Substitutions in a nanobody against a Leptospira PF08922 domain

The surface that the nanobody covered on its target, a PF08922 domain protein from Leptospira, had two parts. One was a helical stretch bearing charged, polar and aliphatic side chains. The other was formed by strands from the two ends of the chain.

The target sequence was: MNSVTIQFQATVWIYPGKGGWHFLTLPVKISKEIRTILDKTHRSWGMIPVLAKIGITSWNTSIFPEKNSIKYVLPLKANVRKKEKITVNQKVRVSITIQF

The starting nanobody sequence was: QVQLVESGGGLVQAGGSLRLSCAASGFTVSDYAVGWYRQAPGKQRELVAAIISSGGTYYGDSVKGRFTISRGNAKNTVYLQMNSLSVEDTAVYYCARSKLPYGVLLSASDVGYWGQGTQVTVSS

Predicted structure:
Amino acid sequence: MNSVTIQFQATVWIYPGKGGWHFLTLPVKISKEIRTILDKTHRSWGMIPVLAKIGITSWNTSIFPEKNSIKYVLPLKANVRKKEKITVNQKVRVSITIQF
Amino acid sequence: QVQLVESGGGLVQAGGSLRLSCAASGFTVSDYAVGWYRQAPGKQRELVAAIISSGGTYYGDSVKGRFTISRGNAKNTVYLQMNSLSVEDTAVYYCARSKLPYGVLLSASDVGYWGQGTQVTVSS
């Protein structure tokens, strides 16, 4: 079993809708690399379970394909945002670990 | 024109360490997946470690926790730090590059270019 850990920076945005969901958009370069891993491991480009980490906080979640885009998005739970003092429009460094 | 030149192999006692280097030319190491495979006598080449374009790394199960792959982009070189070596690590180690940019290295069929190999021999 293999895993890869990828780090990136992204700016927090809020999905316009119910619940006030906060997200990070993965850069195109990283999204393409992830799709290549999925292709080589015979997996679809859908939801991908990841272990996410910001600062000292790690949590299990998934990244999701963004509609009409090759990019993925990572949701930011309220408890993670509270612990790491993350607000909308803030640029954050995050790592994700993907099993493949 | 693509070249991968390995160095740093040799004879080492069990428990010891070695650092392999793969100097690359004809391409930028940070644009591709670059990694290390090894082949022991009578065995197939197996993936040891890989670093993908974004800097993500992964390892074969037998070397996790003992080996570390890294990349020196300024020197266009990929490194393999091998610690806690045992006789089972004796093999020819090959530097490898993926066929295309943003590739991965999982099986030997993913490799576009191989280095010449460097012998690592671990004595007890």

Every verdict on binding came from a computed assessment of a predicted structure, and nothing was measured. Residues are numbered sequentially along each chain, without an antibody numbering scheme. Each candidate was made from the parent sequence, meaning the best design up to that point.

The first candidate changed Val104 to Gln in the binder's CDR3 loop, and it was predicted to be a worse binder than the parent sequence. Valine had rested against Thr36, Ile37 and Lys40 on the target helix, whereas the glutamine variant could not be placed reliably. A longer side chain ending in a polar amide probably suited this patch of methyl and methylene groups poorly.

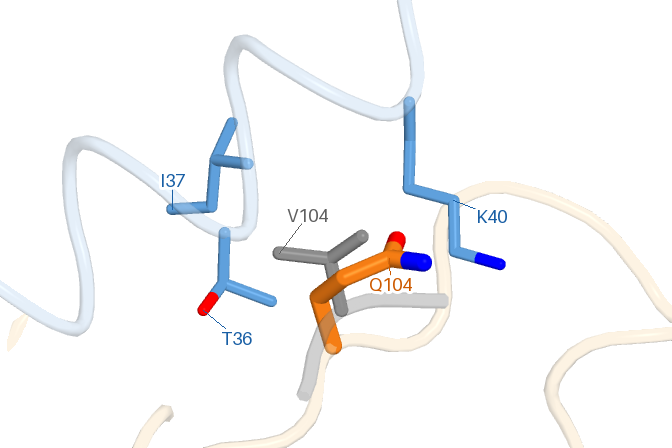
Val104 to Gln is shown with the old side chain in gray, the new one in orange, and target residues Thr36, Ile37 and Lys40 in blue. Here and below, any dashes link polar atoms that lie close in one sampled model; only those that persist from model to model count as bonds in the text.

When Ser53 to Phe and Ser54 to Leu were put into CDR2, predicted affinity fell. Ser53 had hydrogen-bonded to the target's Lys29 and Glu33, while Ser54 had touched Ile30 and bonded to Glu33 through both backbone and side chain. No dependable model of the complex emerged. Trading small hydroxyls for greasy bulk plausibly disrupted these bonds, though the two effects could not be separated.

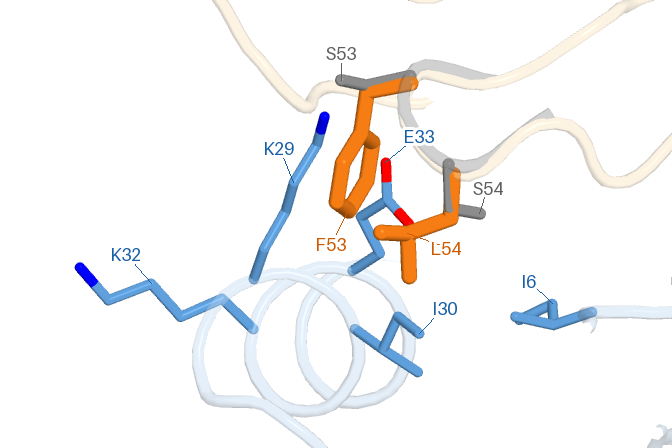
Ser53 to Phe and Ser54 to Leu are laid onto the parent's pose beside target residues Ile6, Lys29, Ile30, Lys32 and Glu33.

Next to the parent sequence, the Ser54 to Asn candidate was predicted to bind worse. Its position on the target was uncertain. Asparagine can donate hydrogen bonds, as serine did to the target's Glu33, so the loss suggested that size and geometry mattered here as well as polarity.

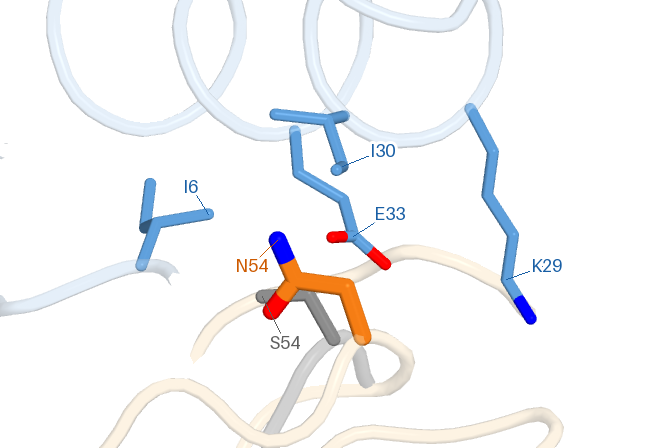
Ser54 to Asn is shown with target residues Ile6, Lys29, Ile30 and Glu33.

The next candidate carried Tyr58 to Leu in CDR2 and was modelled as a stronger binder than its parent. Tyrosine had lain against the target's Val4 and Phe100, and leucine lay against Ser3 and Val4. Nearby, binder Thr57 gained a backbone-to-backbone hydrogen bond with target Thr5, while the framework residues Asp61 and Lys64 gained contacts with the target's Met1 and Ser3, respectively. The smaller side chain may have let the binder settle closer to the target's first strand. Leu58 was carried forward.

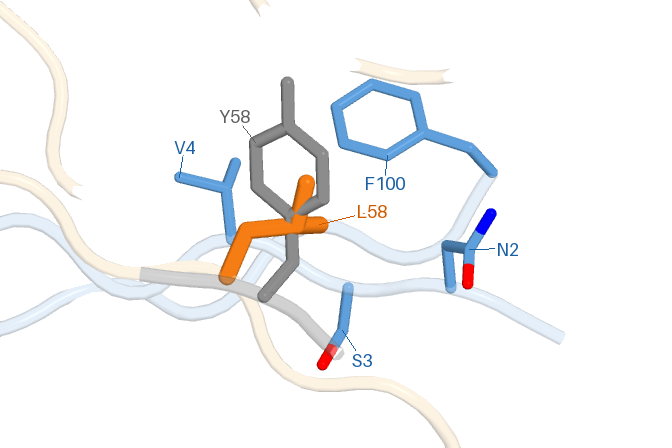
Tyr58 to Leu is shown with target residues Asn2, Ser3, Val4 and Phe100.

Ile52 to Leu, also in CDR2, gave a better predicted binder than the new parent sequence. Isoleucine had touched the target's Ile6 and Glu33, and leucine touched only Glu33, so the contacts did not explain the gain. Moving the branch point away from the backbone may have eased the local fit. Leu52 was kept.

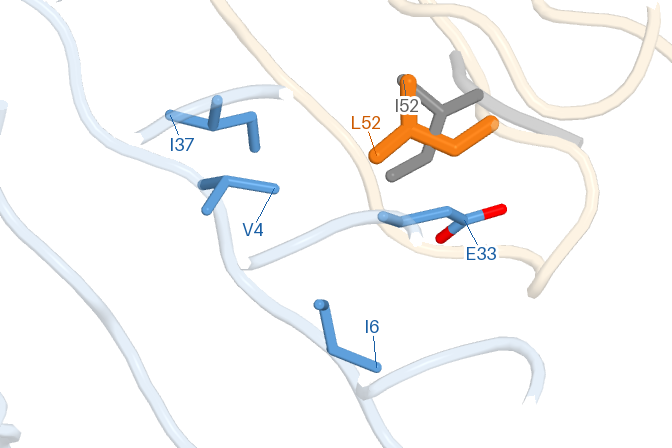
Ile52 to Leu is shown with target residues Val4, Ile6, Glu33 and Ile37.

With Val104 to His in the binder, computed affinity fell. Histidine still reached the target's Thr36, Ile37 and Lys40. Binder Ser107 gained a hydrogen bond to target Lys40, while binder Ser54 lost contact with target Lys29. As with glutamine, a larger and more polar group seemed a poorer match than valine, even with the same neighbours.

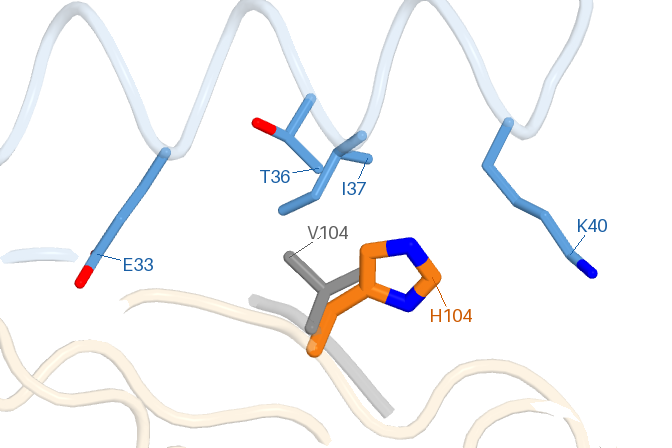
Val104 to His is shown with target residues Glu33, Thr36, Ile37 and Lys40.

Compared with the parent sequence, the Ser54 to His candidate was expected to bind far worse. Serine had been tucked against the target's Lys29 and Ile30 while bonding to Glu33, and the variant found no convincing placement. An imidazole ring was probably too large for that space.

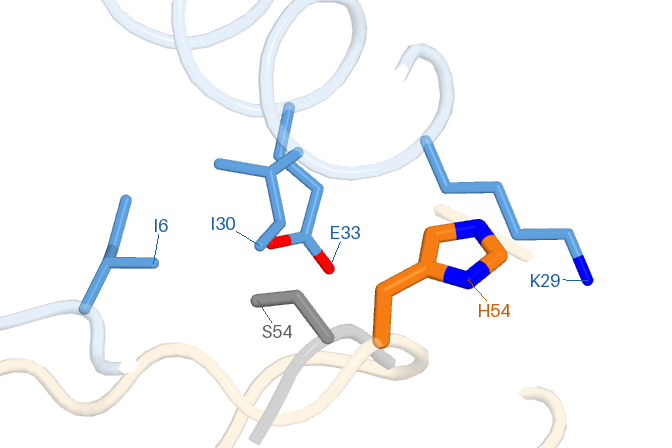
Ser54 to His is shown with target residues Ile6, Lys29, Ile30 and Glu33.

A candidate with Gly56 to Asn and Leu58 to Glu in CDR2 was built from the parent, and it was predicted to be much the weaker binder. In that parent, Gly56 had only grazed the target's Thr5 and Ile6, and Leu58 had sat against Val4 and Phe100. The variant gave no trustworthy complex. A carboxylate would be costly to bury on that nonpolar patch, and asparagine might have crowded the strand, so either could have been responsible.

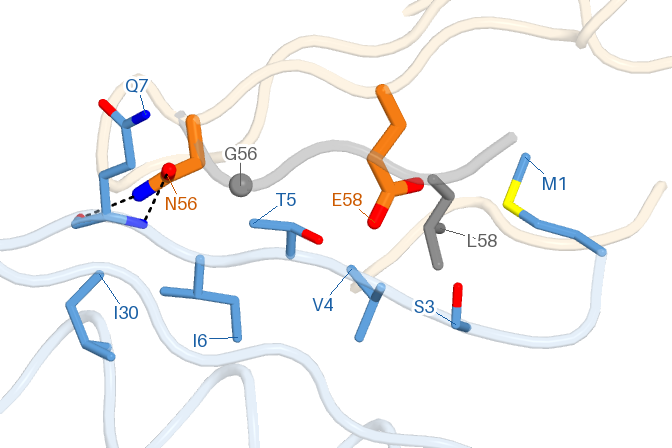
Gly56 to Asn and Leu58 to Glu are shown with target residues Met1, Ser3, Val4, Thr5, Ile6, Gln7 and Ile30.

Ser54 to Leu, this time alone, made a far worse predicted binder than the parent sequence. The binding arrangement was left unresolved. Leucine had no hydroxyl to offer the target's Glu33, and any packing it might have added against Ile30 apparently did not compensate.

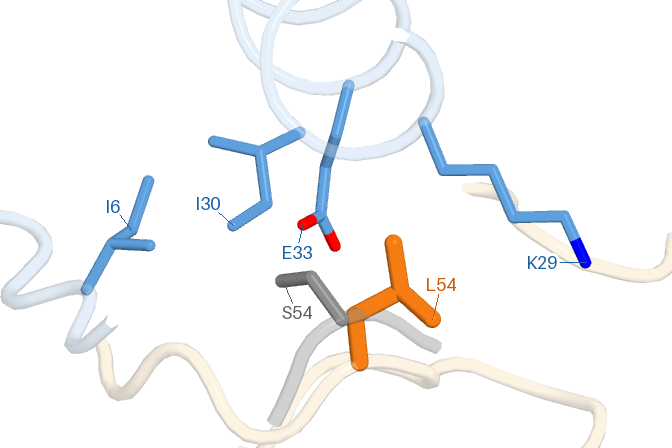
Ser54 to Leu is shown with target residues Ile6, Lys29, Ile30 and Glu33.

When Thr57 to Arg was put into CDR2, predicted affinity roughly held. The main-chain hydrogen bond to target Thr5 survived, which probably explained why such a different side chain was tolerated. Binder Tyr59 gained a backbone bond with target Ser3 and binder Leu106 reached target Ile37, but binder Asp61 lost its bond to target Met1. The parent sequence stayed unchanged.

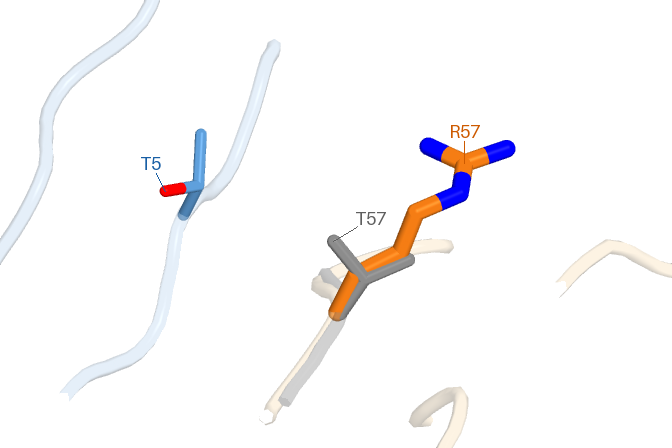
Thr57 to Arg is shown with target residue Thr5.

Next to the parent sequence, a candidate combining Thr57 to Val in CDR2 with Leu106 to Ile in CDR3 was predicted to bind better. Val57 kept the backbone bond to target Thr5, and Ile106 added the target's Ile37 to the existing contacts with Lys40 and Phe100. Binder Tyr59 and Asp61 gained backbone hydrogen bonds with target Ser3 and Asn2, respectively. Valine's preference for strands and isoleucine's fit against the helix could both have helped, but neither substitution was tested alone. Both were carried forward.

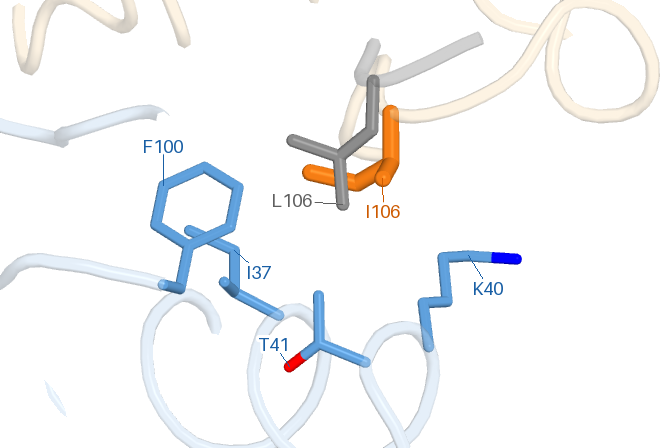
Leu106 to Ile is shown with target residues Ile37, Lys40, Thr41 and Phe100.

Ser53 to Asp and Ser54 to Tyr were built into this new parent, giving a much weaker binder by prediction. Ser53 had bonded to the target's Lys29 and Ser54 to Glu33, and the variant had no well-defined position. Aspartate might in principle pair with that lysine, but it arrived with a large ring at a position where extra bulk had already fared poorly.

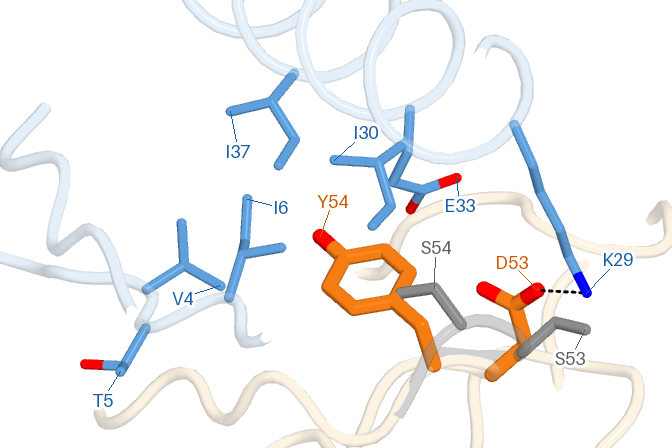
Ser53 to Asp and Ser54 to Tyr are shown with target residues Val4, Thr5, Ile6, Lys29, Ile30, Glu33 and Ile37.

The candidate with Leu52 to Lys in CDR2 and Tyr102 to Asp in CDR3 was a far worse modelled binder than the parent sequence. Leucine had pressed against the target's Glu33 and tyrosine against Lys29. The new charges looked complementary on paper, yet no reliable complex formed. Charged residues also present hydrocarbon stems, and losing the packing against either stem may have outweighed any attraction.

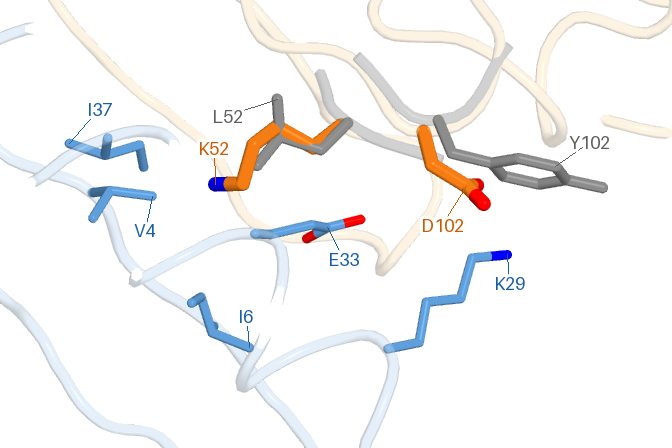
Leu52 to Lys and Tyr102 to Asp are shown with target residues Val4, Ile6, Lys29, Glu33 and Ile37.

When Leu52 to Ala was introduced, expected affinity fell sharply. The variant could not be positioned with any certainty. A lone methyl group was probably too short to replace leucine against the target's Glu33, or to support the surrounding loop.

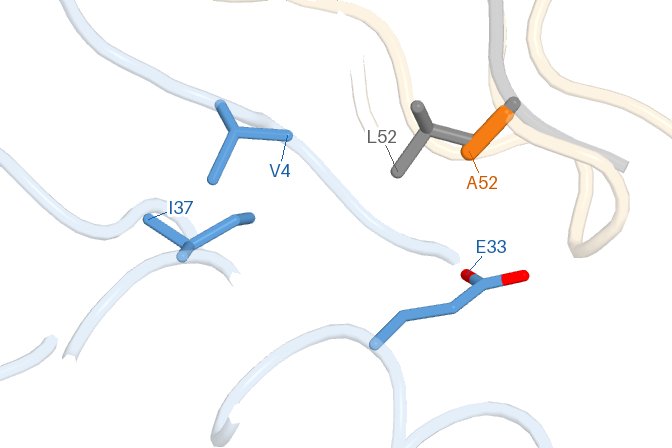
Leu52 to Ala is shown with target residues Val4, Glu33 and Ile37.

Beside the parent sequence, the candidate with Ser53 to Gly and Ser54 to Glu was predicted to bind far worse. The hydroxyls that had bonded to the target's Lys29 and Glu33 were gone, and no credible arrangement appeared. The new glutamate may have crowded and repelled Glu33, while glycine may have loosened the loop.

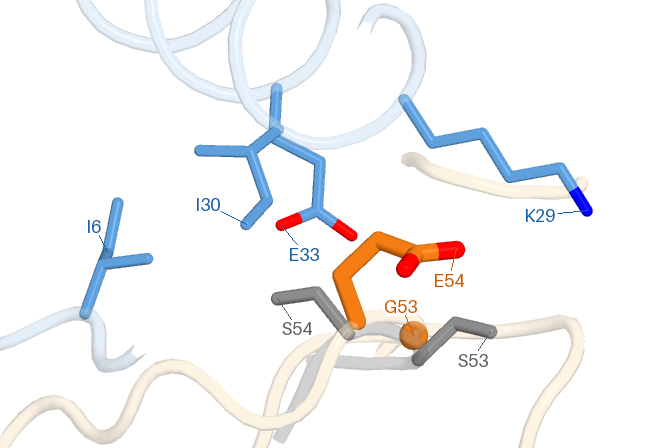
Ser53 to Gly and Ser54 to Glu are shown with target residues Ile6, Lys29, Ile30 and Glu33.

The Asp110 to Tyr candidate altered CDR3 and was computed to be much weaker than its parent. Aspartate had formed a salt bridge with the target's Lys40, whereas tyrosine merely leaned on it. Along the strand, binder Tyr59 and Asp61 lost their backbone bonds to target Ser3 and Asn2, although binder Lys64 gained a bond to Ser3. The charge pair therefore seemed to help hold the wider interface in place.

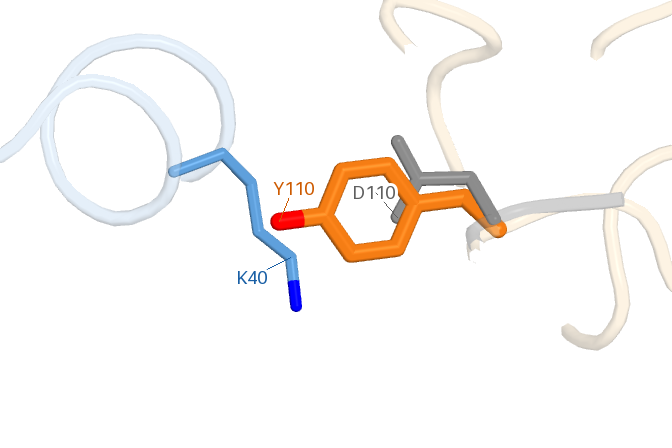
Asp110 to Tyr is shown with target residue Lys40.

Leu52 to Asn together with Val104 to Ser made a far worse predicted binder than the parent sequence. Leucine had covered part of the target's Glu33, and valine had met Thr36, Ile37 and Lys40. The variant's placement was unclear. Both substitutions removed nonpolar surface facing the helix, a likely cause given the earlier single changes at these positions.

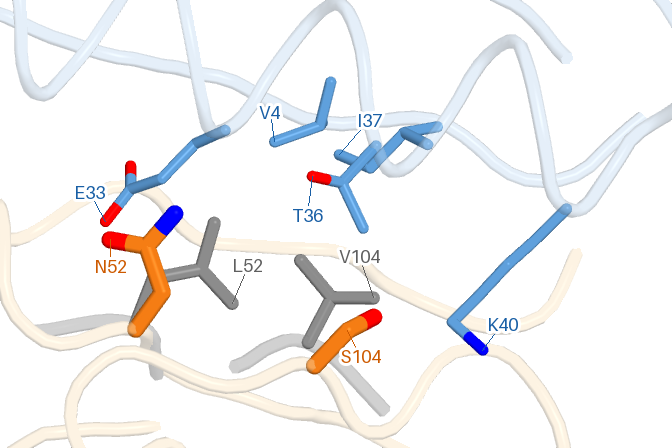
Leu52 to Asn and Val104 to Ser are laid onto the parent's pose beside target residues Val4, Glu33, Thr36, Ile37 and Lys40.

When Val104 to Leu and Ile106 to Glu were put into CDR3, predicted affinity dropped steeply. Both original residues had contacted the target's Ile37 and Lys40, with Ile106 also reaching Phe100, and the new contacts could not be established. A charge beside Ile37 and Phe100 was a plausible cause, but leucine may also have been too long for valine's site.

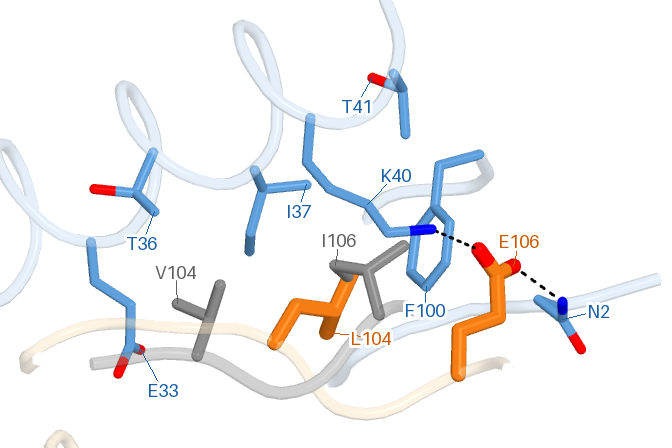
Val104 to Leu and Ile106 to Glu are shown with target residues Asn2, Glu33, Thr36, Ile37, Lys40, Thr41 and Phe100.

The best design overall carried Ile52 to Leu, Thr57 to Val, Tyr58 to Leu and Leu106 to Ile. It was predicted to bind far better than the starting nanobody, with moderate confidence in its modelled interface.

Its sequence was: QVQLVESGGGLVQAGGSLRLSCAASGFTVSDYAVGWYRQAPGKQRELVAAILSSGGVLYGDSVKGRFTISRGNAKNTVYLQMNSLSVEDTAVYYCARSKLPYGVLISASDVGYWGQGTQVTVSS

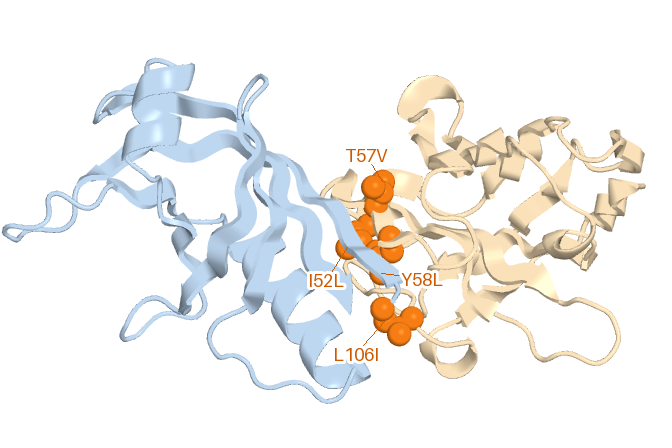
The whole final complex is shown with the target in pale blue, the binder in pale orange, and the side chains that differ from the start as orange spheres.

Against the target helix, the predictions favored small hydrogen-bonding residues flanked by closely fitting nonpolar ones. In the binder, that meant Ser54 bonded to target Glu33, with Leu52 packed alongside, and Val104 and Ile106 around target Ile37 and Lys40. Binder Asp110 supplied the negative charge for that lysine. Binder Ser53 and Tyr102 met target Lys29, though they were only changed in pairs and their individual importance remained uncertain.

Along the target strands, the predictions favored binder Leu58 against Val4 and Phe100, with the backbones of binder Val57 and Tyr59 pairing with target Thr5 and Ser3. Position 57 tolerated quite different side chains. The changes to avoid in the binder were enlarging Ser54, shrinking Leu52, making position 104 polar and giving up the salt bridge from Asp110. On the weaker evidence of paired substitutions, the predictions also disfavored charges at the packing positions 52, 58, 102 and 106.